User: How does a binder grip a site that mixes a strand's backbone hydrogen-bonding groups with greasy side chains and polar loops? My target is a phorbol-ester/DAG-type domain-containing protein from a marine sediment metagenome.

Target sequence: MSICKRCNSDMKTVKSCSHNLYIVFEGDLRMYPTIPYINPATFDAENPNCHDCGVQIGAKHHLSCDMERCPRCGNQLISCGCVLDK

Starting minibinder: GSRERVERIEDLPDLTIERERDEERGRIIFTVNVRSREVLRRNIRRIARRIGVSVRTLRRFLENNRDIFRRNEGEGITITMAMRLRNQ

Predicted starting complex, target first:
Amino acid sequence: MSICKRCNSDMKTVKSCSHNLYIVFEGDLRMYPTIPYINPATFDAENPNCHDCGVQIGAKHHLSCDMERCPRCGNQLISCGCVLDK
Amino acid sequence: GSRERVERIEDLPDLTIERERDEERGRIIFTVNVRSREVLRRNIRRIARRIGVSVRTLRRFLENNRDIFRRNEGEGITITMAMRLRNQ
């Protein structure tokens, strides 16, 4: 049972994180809106929700979701260089 | 896992700050929930101390993003940021 610390909701039951979500990157004063779960690479009509954080199509991902894309570079948010100091 | 290690370091009615240490990726992730821009401005020294940035940096942040804060006034804003674990 996982609680999203960004929205404080149970990820098993709440299929959308807060929609007023922004990301800030080191060295950049701009606030970037997060990218919602859209255009899944492999759509499955029986299991349409995000396989990691459970959100429905069009909803914002919960914290630390491995399917969430970086709004700055387009790569996986949790592992892209935009979030880490090289 | 990274989600289990999230700690709330500020818990006020209109301001919460969550901290996650991601040692595998060498970063600390802060999630700041504020009700409004005014709450952030009012608590600017507290927030600066907790996340490890200068008050001047936070003021510039507030000025640079005035349109976003104005657009979301009354709904609240959630801001996530990642910072390096190392200060060298």
């Amino acid at each position: 049972m996982s609680i999203c610390k960004r929205c404080n909701s149970d990820m098993k039951t709440v299929k959308s994180c807060s929609h007023n979500l922004y990301i800030v990157f080191e060295g950049d004063l701009r606030m970037y809106p997060t990218i919602p779960y859209i255009n899944p690479a492999t759509f499955d009509a029986e299991n349409p929700n995000c396989h990691d954080c459970g959100v429905q199509i069009g909803a914002k991902h919960h914290l630390s979701c491995d399917m969430e894309r970086c709004p700055r570079c387009g790569n996986q948010l949790i592992s892209c260089g935009c979030v880490l100091d090289k | 896992g990274s989600r289990e290690r999230v700690e709330r370091i500020e818990d006020l009615p209109d301001l919460t700050i969550e901290r996650e240490r991601d040692e595998e990726r060498g970063r600390i992730i802060f999630t700041v929930n504020v009700r409004s821009r005014e709450v952030l401005r009012r608590n600017i020294r507290r927030i600066a101390r907790r996340i490890g940035v200068s008050v001047r940096t936070l003021r510039r942040f507030l000025e640079n993003n005035r349109d976003i804060f104005r657009r979301n006034e009354g709904e609240g804003i959630t801001i996530t940021m990642a910072m390096r674990l190392r200060n060298q």

Reply: The binder's fourth strand pairs with target N20, Y22 and V24, while its second helix covers target Y22, V24, L29 and M31. All structures and binding changes here are computed by a model, with nothing measured.

User: Does I79->W in the binder raise, lower or preserve binding?

Reply: It preserves predicted binding, so the starting design remains the current lead. This fourth-strand isoleucine rests against target V24 and M31. Tryptophan keeps both and reaches target Y22, but binder N64 loses a hydrogen bond. The extra bulk seems tolerated without paying off.

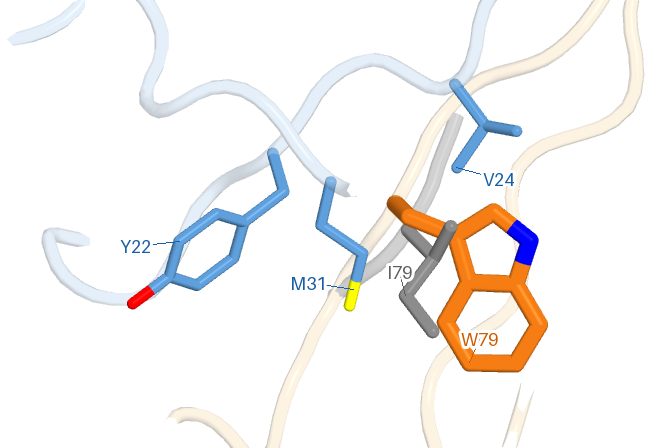
I79->W is shown with the old side chain gray, the new one orange, and target Y22, V24 and M31 blue. Only one of the repeated predictions is pictured each time, with dashes for its possible hydrogen bonds; some don't hold up in repeat predictions, and the text doesn't count them.

User: If the binder carries R27->V, does binding get stronger?

Reply: No, it is predicted to stay about the same. The third-strand arginine hydrogen-bonds to the backbone of target I78 and touches target I78 and L84. Valine keeps only the L84 contact, so the others appear dispensable in this design.

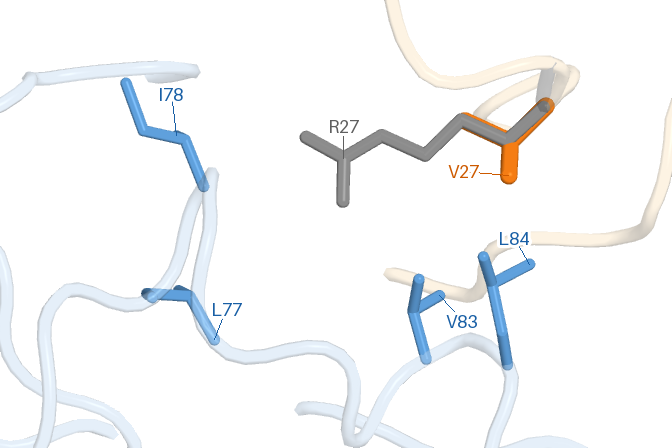
R27->V is shown beside target L77, I78, V83 and L84.

User: True or false: the N72->P variant binds less tightly than the current lead.

Reply: True, far less tightly in the prediction. This second-helix asparagine hydrogen-bonds to target Y22 and touches target N20. The variant cannot be placed reliably, but proline lacks that side-chain amide and may also distort the helix.

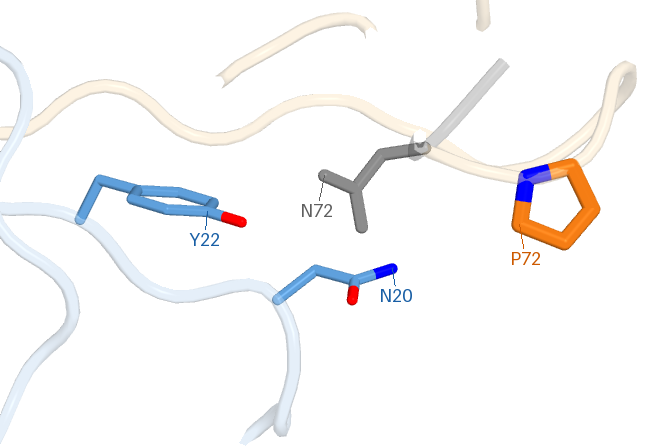
N72->P is laid onto the earlier design's pose, near target N20 and Y22.

User: Would I68->T disrupt binding?

Reply: Yes, modelled binding weakens. Isoleucine, on the same helix, lies against target Y22 and M31. The variant's arrangement is uncertain, though a smaller, more polar threonine plausibly covers that greasy patch less well.

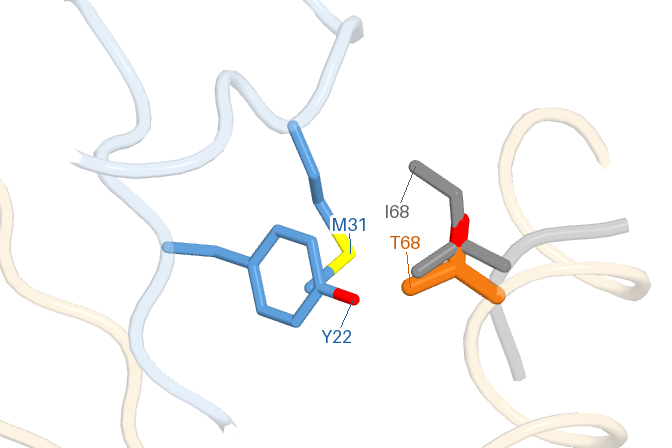
I68->T is shown with target Y22 and M31.

User: Is the A82->V variant a stronger or weaker binder than the current lead?

Reply: Far stronger by prediction, and it becomes the current lead. Alanine in the fourth strand touches only target V83. Valine adds contact with target F25 and backbone pairing with target V24 and E26. Its branched, nonpolar side chain favors strand geometry, which may help extend the pairing. Elsewhere, binder R27 gains a hydrogen bond to target L77, while binder R25 lets go of target I78.

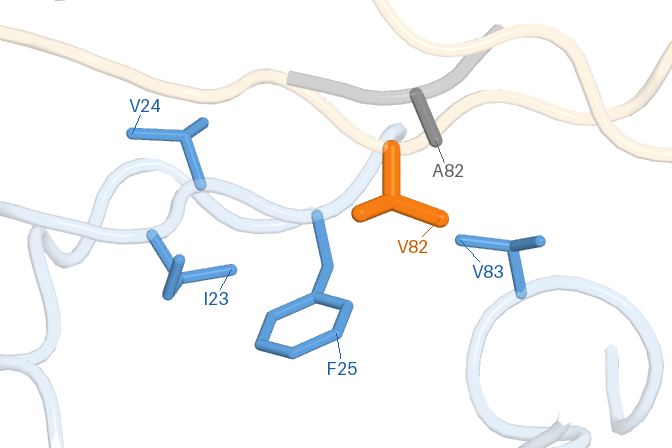
A82->V is shown among target I23, V24, F25 and V83.

User: Can the M83->S variant out-bind the current lead?

Reply: No, it ties in the model and is not kept. Both residues touch target E26 from the fourth strand, suggesting that methionine's length adds little.

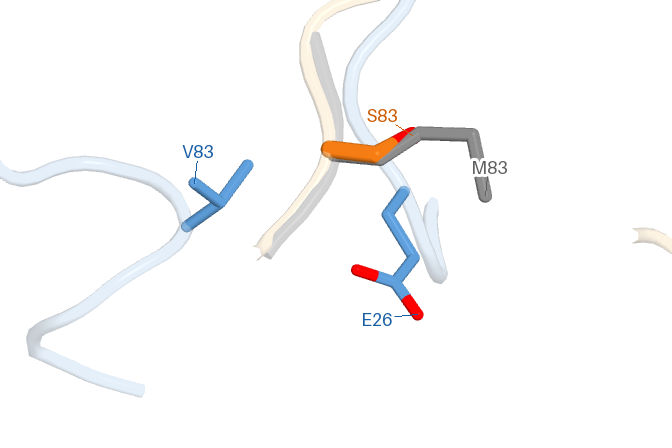
M83->S is shown near target E26 and V83.

User: Does R60->I raise, lower or preserve binding?

Reply: It lowers predicted binding sharply. The second-helix arginine only grazes target L29, and isoleucine makes fuller contact there, while binder R27 stops leaning on target I78. These small shifts do not explain so large a loss.

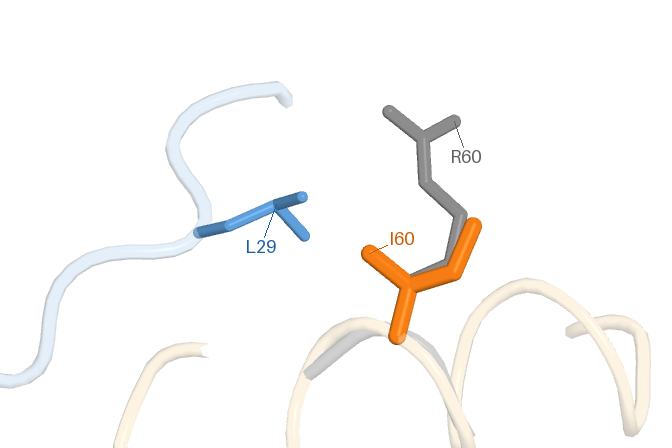
R60->I is shown beside target L29.

User: If the binder carries T78->A, does binding get stronger?

Reply: Yes, it is expected to, and this variant becomes the current lead. Alanine gives up threonine's contact with target L21 but still touches target R6 and keeps the fourth strand paired with target N20 and Y22. Binder R60 and R84 gain contacts with target L29 and L84, respectively, so the smaller side chain may let the interface settle.

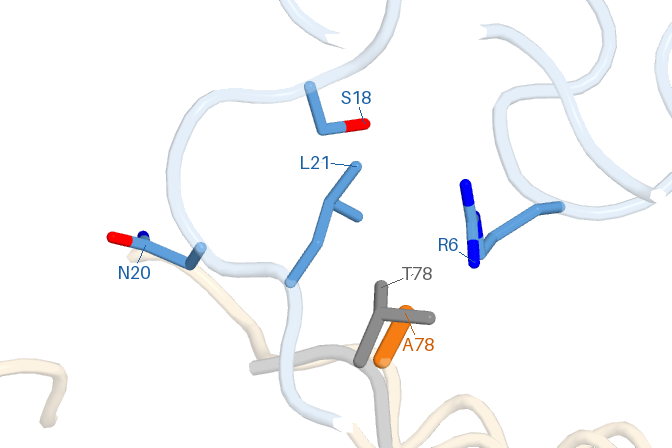
T78->A is shown with target R6, S18, N20 and L21.

User: True or false: the R27->F variant binds less tightly than the current lead.

Reply: True, and the computed loss is large. In this lead, arginine hydrogen-bonds to the backbone of target L77, I78 and C80. Phenylalanine still touches target I78 and V83 but cannot donate those bonds. Since valine is tolerated in the starting design, either the ring fits poorly or arginine matters more with these added bonds.

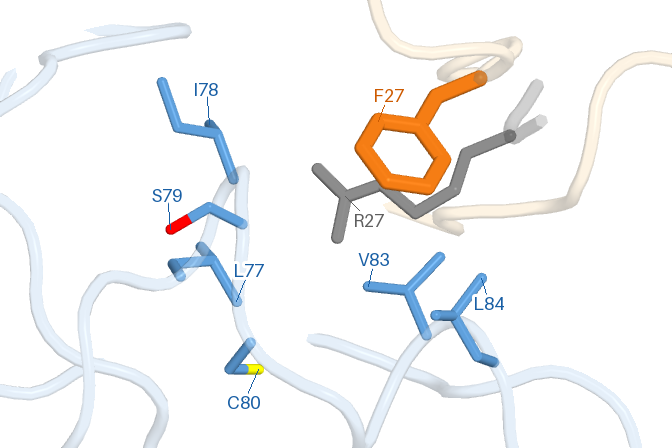
R27->F is shown against target L77, I78, C80 and V83.

User: Would V82->S disrupt binding?

Reply: Yes, severely, according to the model. Serine keeps the contact with target V83 but loses target F25 and the backbone pairing with target V24 and E26. This suggests that the side chain's fit helps hold the backbone in place.

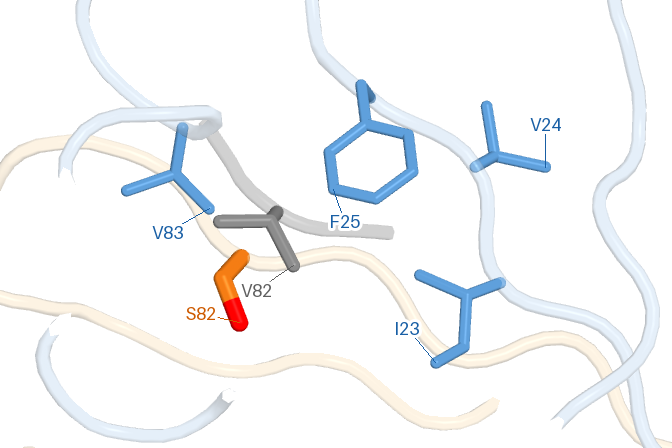
V82->S is shown with target I23, V24, F25 and V83.

User: Is the V82->R variant stronger or weaker than the current lead?

Reply: Much weaker in predicted binding. Arginine reaches the backbone of target L77 and C82, abandoning valine's strand pairing and nonpolar contacts. Binder R27 also loses its bond to target L77, so the two arginines may compete for that loop.

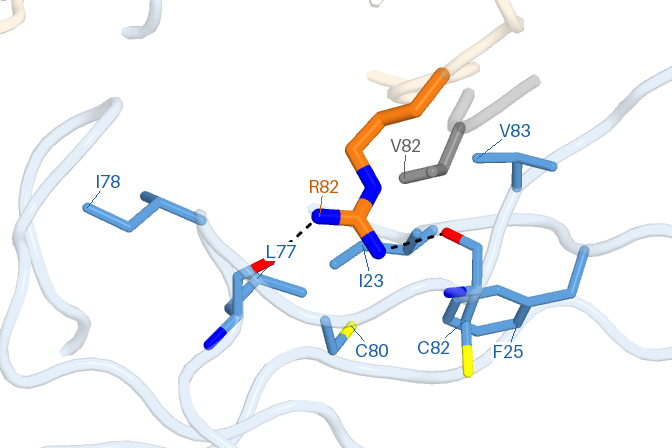
V82->R is shown among target F25, L77, C82 and V83.

User: Can the R3->Q variant out-bind the current lead?

Reply: Yes, it is predicted to, and it takes over as the current lead. Arginine, in the binder's opening loop, forms a salt bridge with target D52 and touches target M11 and S64. Glutamine trades these for contacts with target C4 and L63 and hydrogen bonds with target K5, keeping a bond to the L63 backbone. Binder G1 also gains hydrogen bonds to target D52, S64 and D66, perhaps because the shorter side chain makes room.

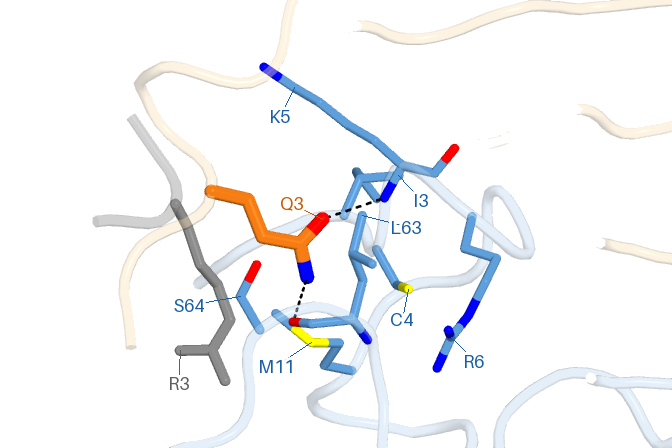
R3->Q is shown near target C4, K5, M11, L63 and S64.

User: Does E20->D raise, lower or preserve binding?

Reply: It preserves computed binding, and the lead is unchanged. Either acid only brushes target S64 from the second strand, so shortening it probably matters little.

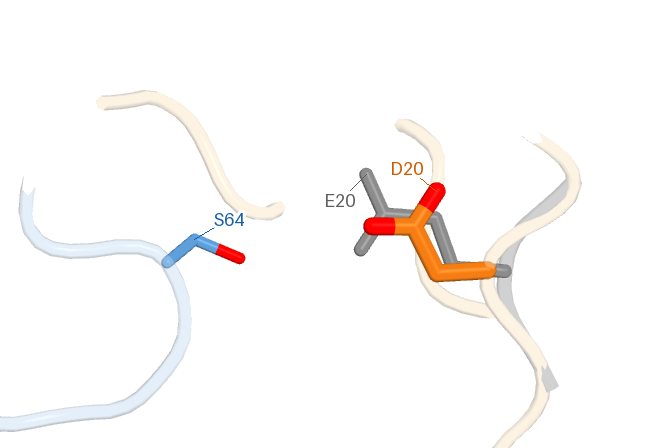
E20->D is shown beside target S64.

User: If the binder carries E75->V, does binding get stronger?

Reply: No, it is predicted to weaken greatly. This loop glutamate hydrogen-bonds to target N20, which valine scarcely reaches. Losing a polar anchor at one end of the paired strand is a likely cause.

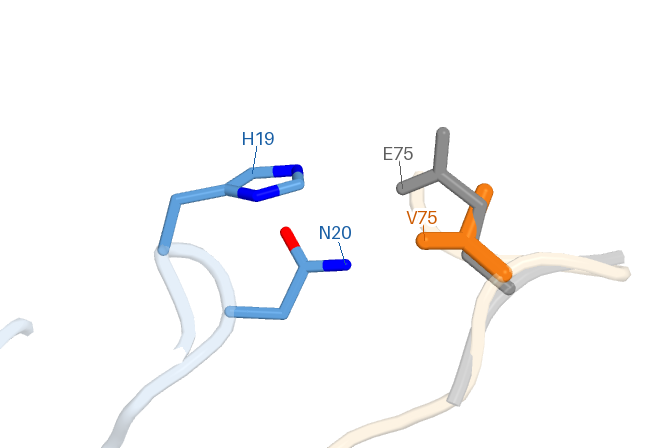
E75->V is shown with target H19 and N20.

User: True or false: the M83->F variant binds less tightly than the current lead.

Reply: True, as modelled. Phenylalanine touches target E26 as methionine does, but binder R60 loses contact with target L29, and binder M81 with target V24. Given that serine is tolerated, the rigid ring may be displacing its neighbors.

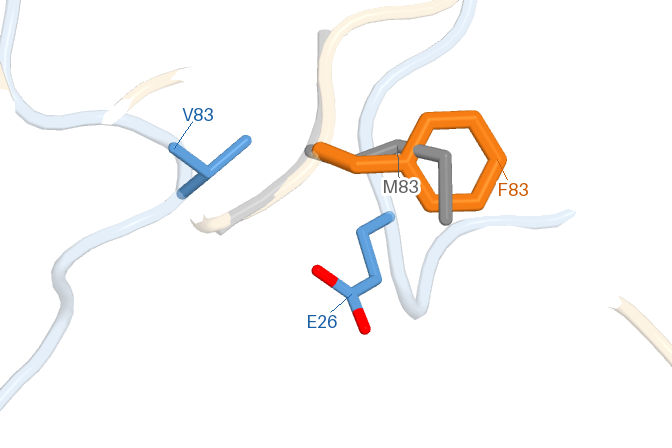
M83->F is shown near target E26 and V83.

User: Would R84->L disrupt binding?

Reply: No, predicted binding looks undisturbed, and the lead keeps arginine. Both fourth-strand residues touch target L84 and bond to target E26 through their own backbone. Leucine picks up target V83 as binder V82 loses it, possibly an even trade.

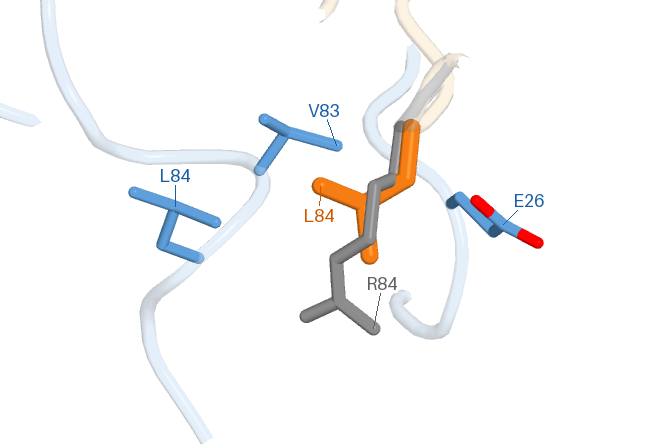
R84->L is shown with target E26, V83 and L84.

User: Is the Q3->P variant stronger or weaker than the current lead?

Reply: Weaker, by prediction. Proline touches only target S64, giving up glutamine's hydrogen bonds with target K5 and L63. It has neither a backbone NH nor a polar side chain, which probably suits this spot poorly.

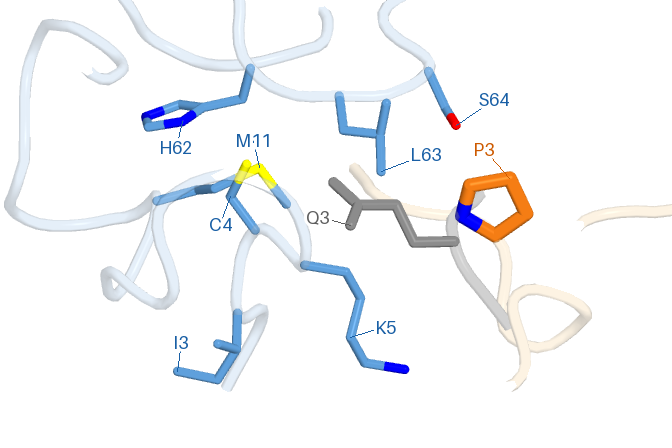
Q3->P is shown among target C4, K5, L63 and S64.

User: Can the R27->Y variant out-bind the current lead?

Reply: No, its computed binding falls far short. Tyrosine touches only target L84, losing arginine's bonds to the backbone of target L77, I78 and C80, and binder G1 and Q3 lose hydrogen bonds too. As with phenylalanine, a ring seems a poor match for this target loop.

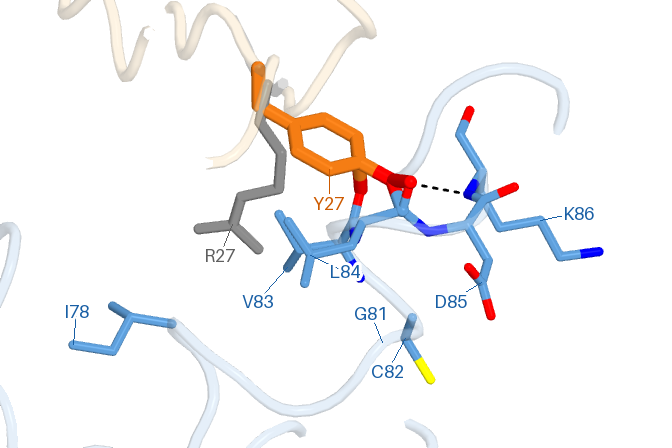
R27->Y is shown beside target I78, V83 and L84.

User: Which design comes out best, and what does this target want?

Reply: The best carries R3->Q + T78->A + A82->V. It is predicted to bind far better than the start, with a confidently modelled interface.

Final sequence: GSQERVERIEDLPDLTIERERDEERGRIIFTVNVRSREVLRRNIRRIARRIGVSVRTLRRFLENNRDIFRRNEGEGIAITMVMRLRNQ

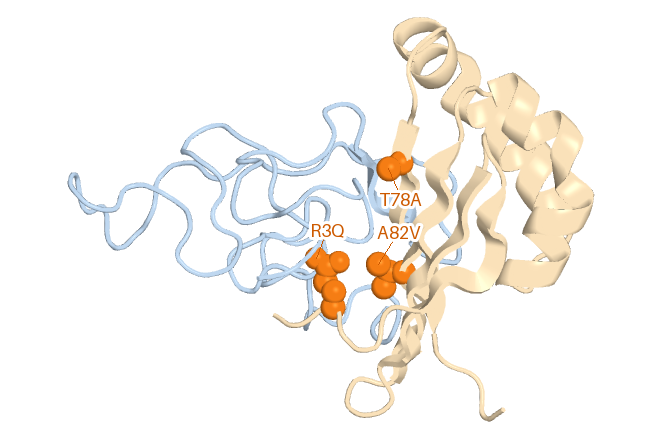
The final complex is shown with the target pale blue, the binder pale orange, and the side chains of R3->Q + T78->A + A82->V as orange spheres.

The predictions favor a binder strand paired along target N20 to E26, with small alanine at binder position 78 and branched, nonpolar valine at 82 against target F25 and V83. Beside it, they favor hydrophobic I68 on the binder's helix, over target Y22 and M31.

Around that core, the preferred binder side chains make hydrogen bonds: N72 and E75 to target N20, Q3 to the backbone of target K5 and L63, and, in the improved designs, R27 to the backbone of target L77, I78 and C80. Arginine is also favored over isoleucine at binder position 60, for unclear reasons.

Binder positions 20, 79, 83 and 84 tolerate some change without predicted gain. The predictions argue against proline at 3 or 72, aromatic rings at 27 or 83, threonine at 68, valine at 75, and serine or arginine at 82.